The target is a DUF1488 family protein from Burkholderiaceae.

Target sequence: MSSHSLIWAAVPHNSDGVVFQIRIVHGLQRFHVSRRALEDAFDLEPRASDAKQLQHFYSHLTRILARAGEKRSICGSDTVPLQAADFTSTSRESFTSSRHAMA

Starting nanobody, numbered sequentially along the chain: QLQLVESGGGLVQAGGSLRLSCTASGFMASMGWFRQGPGKEREFVASINNLDGTTYYADSVKGRFTISRDNAKNTLYLQMNSLKSEDTAVYYCAAGAPARMTRVSEAFYWGKGTRVTVSS

Predicted complex (target, then binder):
């Protein structure tokens, strides 16, 4: 069961990632996942077309919606940005086994 | 804000043809057409998944209507052929979640509509 549902998604005119809106407990919230975030965190090819950006967005929708739900708007923000760090920082921090194995 | 603007409605004789257009302010993965006839609820007509080109049609319009998109113009079209009096309605452009959009509850953005009247 999902606590959030996608209402719509679109690539903006400047072709920078995907703008989307989800239904959350408190109503509706708009987000923007950047092209750079799709490239760095989700392996989108460089210079991907608008269609490719949306395809990639939908291919990773579960993970993107989970992080969007965690980063929900602060008061006064119409569109919450999602950047590469929002998706990769936890993986890098939790996988410091090299320090563990060699220490 | 995403905007959808329809055009192309008008008066046409039964058996005739008409082409509706919908201009969108962004690239949408799921777009389509719904209609509302006199005294009726809004109903699905046709939709397209712009990512893979899959199209969906209500049974009542299959073989007569064709949905298509011009990516360069960011415009959705509905070609309506062999029009019948029961096709008389206000036609609405819609966009929503990325899956198959075939129900009113799946559409979130709506245009203002364009009226089509089919005279016998």
């Amino acid at each position: 069961m999902s606590s959030h549902s996608l209402i719509w998604a679109a690539v903006p005119h400047n072709s920078d990632g995907v703008v989307f809106q989800i239904r959350i407990v408190h109503g509706l919230q708009r987000f923007h996942v950047s092209r750079r975030a799709l490239e760095d965190a989700f392996d989108l090819e460089p210079r991907a077309s608008d269609a490719k950006q949306l395809q990639h967005f939908y291919s990773h929708l579960t993970r993107i919606l989970a992080r969007a739900g965690e980063k929900r708007s602060i008061c006064g923000s119409d569109t919450v940005p999602l950047q590469a760090a929002d998706f990769t920082s936890t993986s890098r921090e939790s996988f410091t086994s090299s320090r563990h194995a060699m220490a | 804000q995403l905007q959808l603007v329809e055009s192309g409605g008008g008066l046409v004789q039964a058996g005739g043809s008409l082409r509706l257009s919908c201009t969108a302010s962004g690239f949408m993965a799921s777009m389509g057409w719904f209609r509302q006839g006199p005294g009726k609820e809004r109903e699905f007509v046709a939709s397209i998944n712009n990512l893979d080109g899959t199209t969906y049609y209500a049974d009542s319009v299959k073989g007569r209507f064709t949905i298509s998109r011009d990516n360069a113009k960011n415009t959705l079209y509905l070609q309506m052929n062999s029009l019948k009096s029961e096709d008389t309605a206000v036609y609405y452009c819609a966009a929503g979640a990325p899956a198959r959009m075939t129900r009113v509850s799946e559409a979130f953005y709506w245009g203002k509509g364009t009226r089509v009247t089919v005279s016998s």

All structures and binding outcomes here were computed, and none was measured.

## Design 1: L51Y

There was reason to expect weaker binding from L51Y than from the parent, the starting nanobody. Binder L51 had rested against the target's helical residues L54, Q55 and Y58, with a hydrogen bond from its backbone to Q55. The tyrosine variant could not be placed reliably, so its contacts were unknown. A long, rigid ring may have fitted this surface less well than leucine.

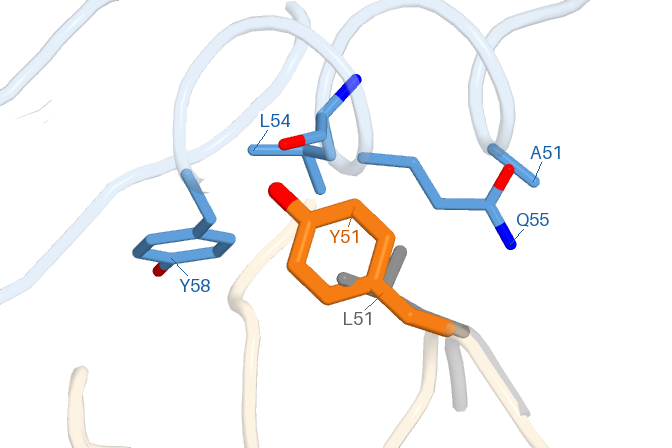
L51Y laid onto the parent's pose, with the old side chain in gray, the new one in orange and target A51, L54, Q55 and Y58 in blue. The close-ups each come from a single predicted structure, whose polar contacts are dashed; the description keeps to bonds found in a majority of the models.

## Design 2: F27H

For F27H, predicted binding was lower than the parent's. Binder F27 had linked two parts of the target, making a backbone-to-backbone hydrogen bond with loop residue V11 while touching helical D50, A51 and L54. No dependable pose emerged with histidine, whose smaller, more polar ring was probably a poor substitute against alanine and leucine.

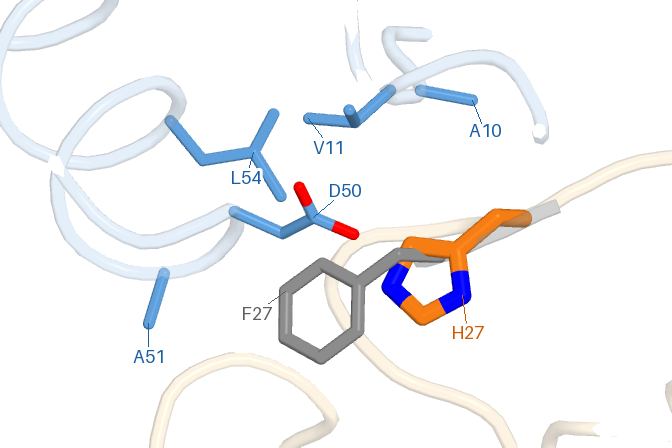
F27H with target A10, V11, D50, A51 and L54.

## Design 3: F27D

The F27D variant was predicted to be a weaker binder than the parent. Its position on the target was uncertain, but aspartate removed the ring that had covered target A51 and L54, and could have put a negative charge near target D50. Since histidine also lost ground, the simplest shared explanation was a loss of hydrophobic packing.

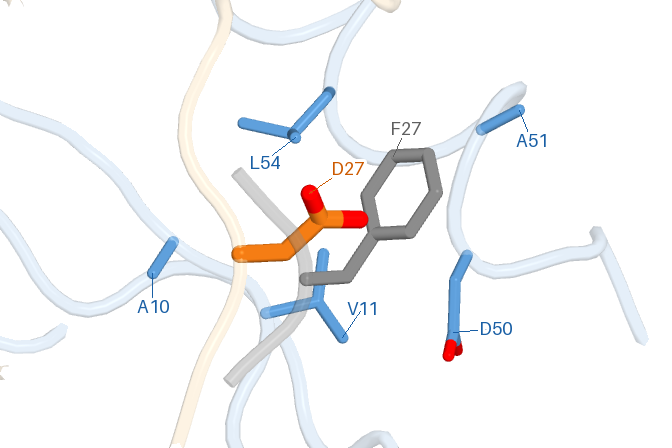
F27D laid onto the parent's pose, with target A10, V11, D50, A51 and L54.

## Design 4: L51S

With L51S applied, binding was expected to go down, and the parent stayed unchanged. The variant gave no trustworthy complex. Short, polar serine would offer little of the surface that leucine had presented to target L54, Q55 and Y58. Together with L51Y, this suggested a preference for a medium-sized aliphatic side chain.

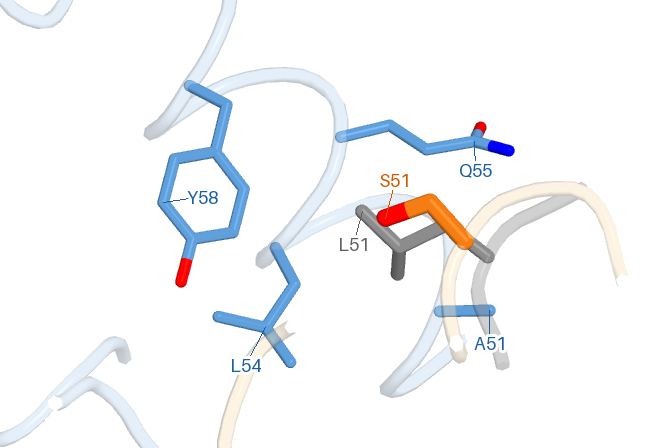
L51S laid onto the parent's pose, with target A51, L54, Q55 and Y58.

## Design 5: A97P+P98S

As for A97P+P98S, modelled binding was essentially unaffected, and the pair was not kept. Binder A97 had touched target L6 and I7 and shared a backbone hydrogen bond with I7. Proline, which has no amide hydrogen, lacked that bond, but it met target I7 and W8 and hydrogen-bonded through its backbone to Y58. Binder F27 also gained packing against target V11, while position 98 had no stable contact before or after. The gains and losses may simply have cancelled.

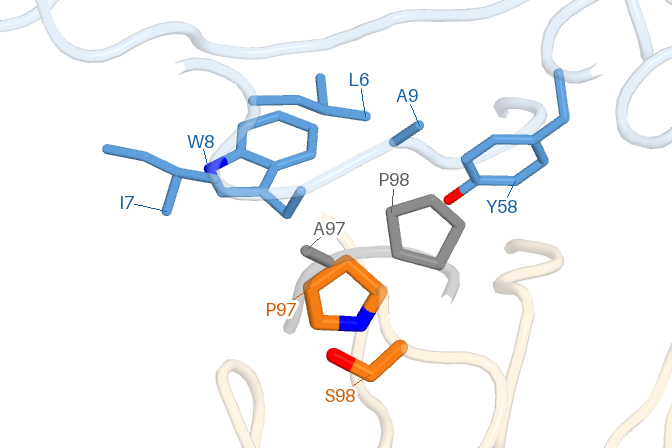
A97P+P98S with target L6, I7, W8, A9 and Y58.

## Design 6: N50F+L51Y

The prediction gave reason to expect that N50F+L51Y weakened binding. Binder N50 had made no consistent contact, whereas L51 had lain along the target helix, and the double mutant had no well-defined pose. L51Y had already been unfavorable alone and could account for the result. Adding phenylalanine did not rescue it, though that said little about N50F by itself.

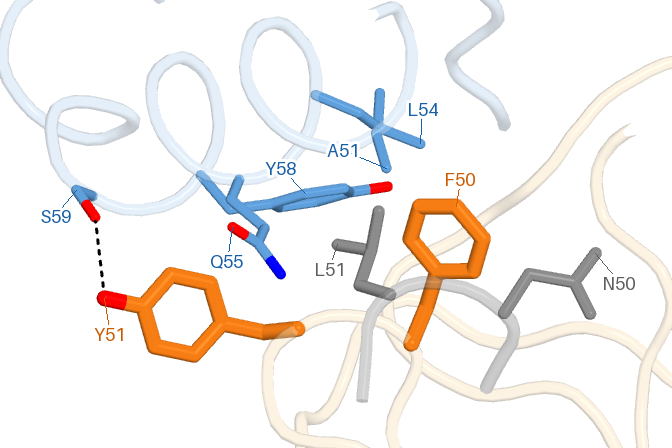
N50F+L51Y with target A51, L54, Q55, Y58 and S59.

## Design 7: F108D

For F108D, computed binding fell below the parent's. Binder F108 had leaned on I7 and W8, two hydrophobic residues of a target strand. The variant's placement was unresolved. A carboxylate is costly to strip of water and would get little back from those side chains, which plausibly explained the drop.

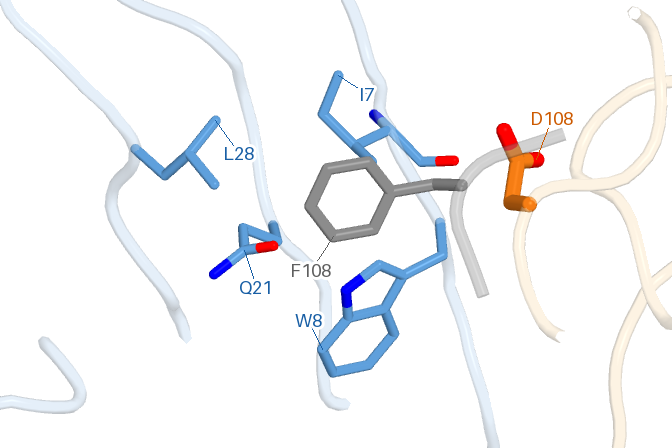
F108D with target I7, W8, Q21 and L28.

## Design 8: A97H

The A97H variant was a stronger predicted binder and became the new parent. Like alanine, histidine touched target L6 and I7, but it also reached Y58. The backbone hydrogen bond with I7 was no longer seen, nor was the contact between binder F108 and target W8. Bridging strand and helix with a larger side chain apparently outweighed those losses.

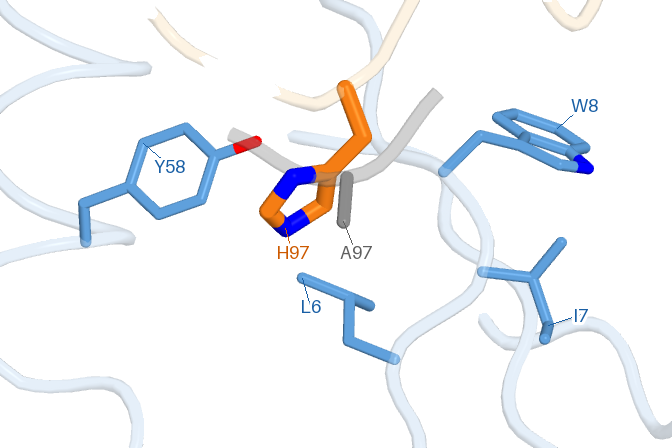
A97H with target L6, I7, W8 and Y58.

## Design 9: A29V

When A29V was applied to the A97H parent, predicted binding went down sharply. Binder A29 had sat against target Y58, and the valine variant found no convincing binding mode. Valine adds two methyl groups close to the backbone, so the likely reading was that this spot had too little room for them, however suitable their hydrophobicity.

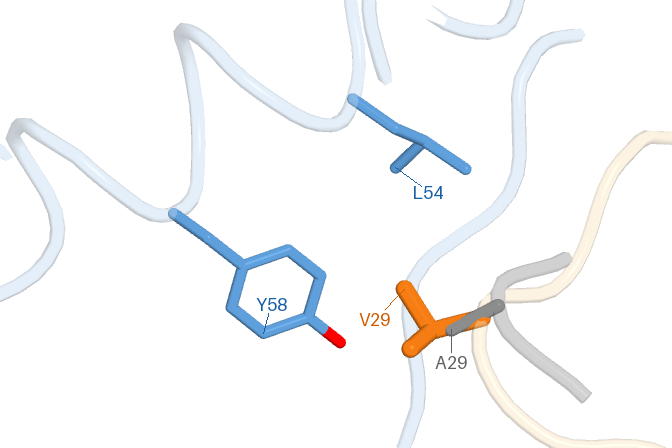
A29V with target L54 and Y58.

## Design 10: L51P+Y109W

In the case of L51P+Y109W, modelled binding suffered badly. In the parent, binder L51 touched target A51, L54 and Q55 and kept its backbone hydrogen bond to Q55, while binder Y109 lay against target W8. Neither replacement could be located with confidence. Proline might have distorted the backbone, or tryptophan might have crowded W8, but the two effects could not be separated.

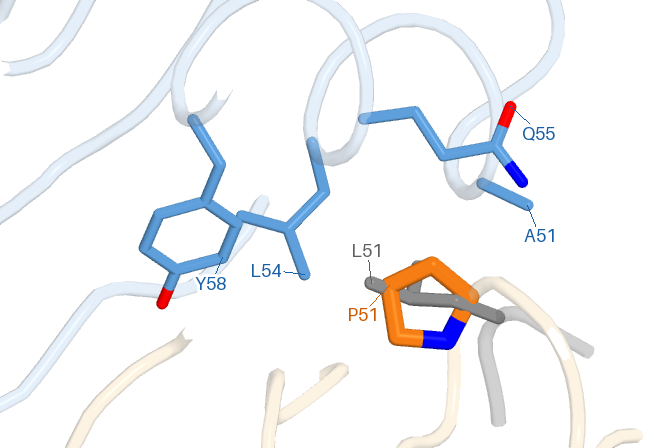
L51P with target A51, L54, Q55 and Y58.

## Design 11: F27Q

There was reason to expect much weaker binding from F27Q. The parent's F27 still held its backbone bond to target V11 and its contacts with D50, A51 and L54, whereas the variant yielded no reliable structure of the complex. Glutamine is neutral, so a negative charge was not needed to spoil this position. Histidine, aspartate and glutamine all pointed to a need for a large nonpolar side chain.

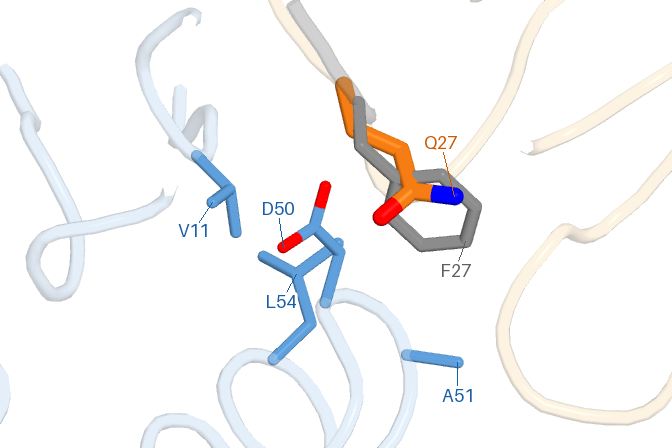
F27Q with target V11, D50, A51 and L54.

## Design 12: M101L

For M101L, predicted binding was far higher, and the mutation joined A97H in the parent. Neither methionine nor leucine made a lasting contact with the target, but the interface shifted elsewhere. Binder L2 met target W8, F27 gained packing against target V11, and H97 formed a hydrogen bond to target Y58. Meanwhile, binder M28 left target A10, and L51 lost both its packing and its hydrogen bond with target Q55.

These mixed changes did not readily explain so large a gain. Leucine, being less flexible than methionine, may have helped settle the CDR3 loop that also carries H97.

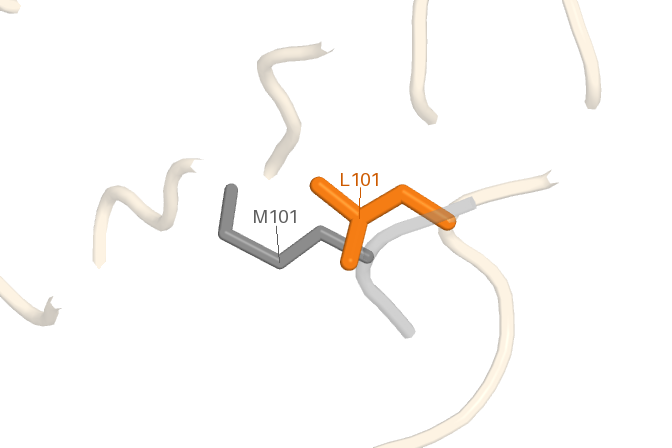
M101L, with no target residue near enough to be drawn.

## Design 13: L51Y

On the A97H+M101L background, the L51Y variant was computed to be a far weaker binder than the parent. Binder L51 by then touched only target A51 and L54, and tyrosine again left the pose undetermined. Losing the Q55 contact had seemingly not made this position any more accepting of an aromatic ring.

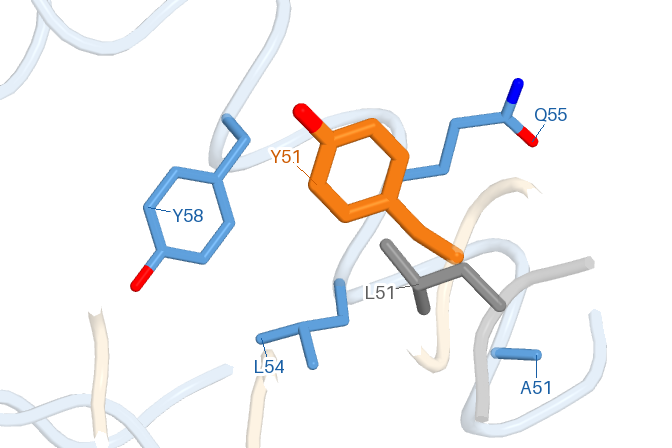
L51Y with target A51, L54, Q55 and Y58.

## Design 14: G26Y+A99P

With G26Y+A99P applied, predicted binding went up, and both mutations were carried forward. Binder G26 had only grazed target V11, whereas tyrosine spread across W8, A10, V11 and P12, where the target strand runs into a loop. Binder M28 regained target A10, A29 reached target L54, and L51 returned to target Q55.

Position 99 had no persistent contact as either alanine or proline. An aromatic ring covering a nonpolar patch was the more visible explanation, but proline could also have stiffened CDR3, and neither mutation was tested alone.

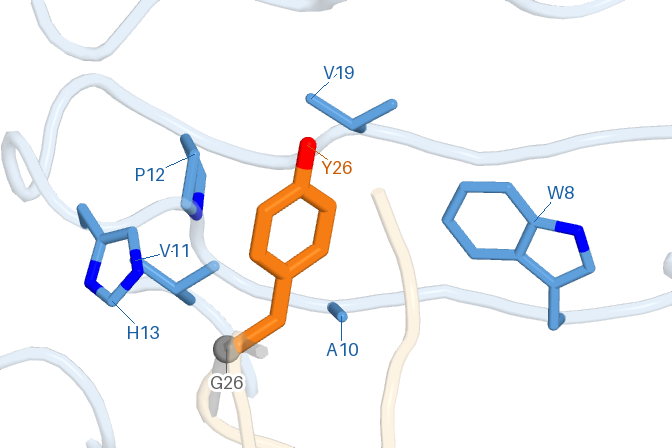
G26Y with target W8, A10, V11, P12, H13 and V19.

## Design 15: P98F

As for P98F, computed binding suffered heavily. In this parent, binder P98 rested on target Y58, which phenylalanine only brushed. Neighboring H97 lost its packing and its earlier hydrogen bond with Y58, instead bonding to it through the backbone and gaining contact with target I7. Binder L2 also came away from target W8. The bigger ring appeared to disrupt the arrangement around Y58 without adding useful surface.

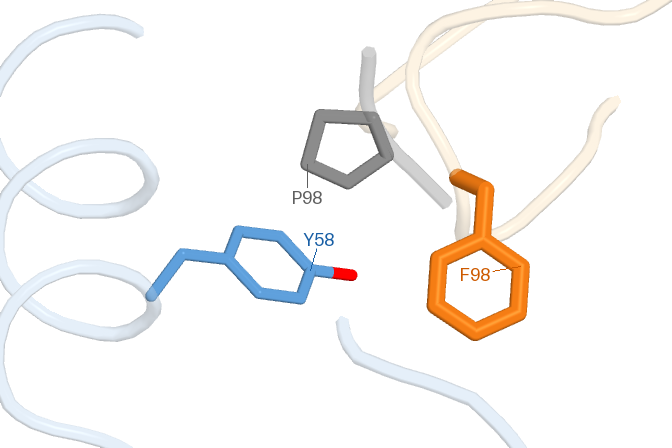
P98F with target Y58.

## Design 16: P98G

There was reason to expect that P98G made binding much weaker, so the parent was retained. Glycine lost proline's contact with target Y58, and the binder's L2, A29 and H97 lost target W8, L54 and L6, respectively. With both a larger and a smaller residue faring poorly, proline's shape and backbone restraint probably mattered here. P98S had been tolerated in design 5, but alongside A97P and in a parent whose P98 had no stable target contact, so the preference may have depended on the surrounding loop.

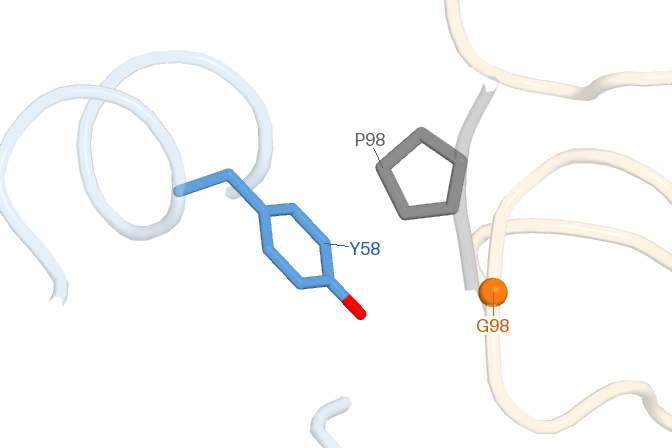
P98G with target Y58.

## The best design and what the predictions favored

The best overall was design 14, carrying G26Y+A97H+A99P+M101L. It was predicted to bind far better than the starting nanobody, with a confidently modelled interface.

Final sequence: QLQLVESGGGLVQAGGSLRLSCTASYFMASMGWFRQGPGKEREFVASINNLDGTTYYADSVKGRFTISRDNAKNTLYLQMNSLKSEDTAVYYCAAGHPPRLTRVSEAFYWGKGTRVTVSS

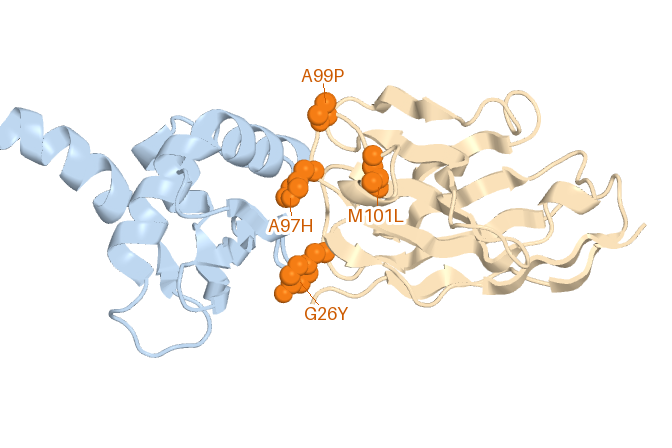
The whole final complex, with the target in pale blue, the binder in pale orange and side chains that differ from the start as orange spheres.

The predictions favored a binder that covered two largely hydrophobic target surfaces together: the strand and loop from L6 to P12, and the helical face from D50 to Y58. Binder F27 and H97 spanned both. Position 27 did best with its nonpolar ring, while histidine at 97 offered packing against target L6, W8 and Y58 plus hydrogen bonds to Y58 and the I7 backbone.

Along the helix, the preferred binder residues were a small alanine at 29, an aliphatic leucine at 51 and, in the final loop, proline at 98. Along the strand, aromatic Y26 and F108 were joined by L2 and M28. Leucine at 101 was strongly favored without any stable target contact, and proline at 99 was supported only as a pair with Y26.

The predictions argued against polar or charged replacements at 27, aspartate at 108, extra bulk at 29, tyrosine or serine at 51 (and possibly proline), and phenylalanine or glycine at 98.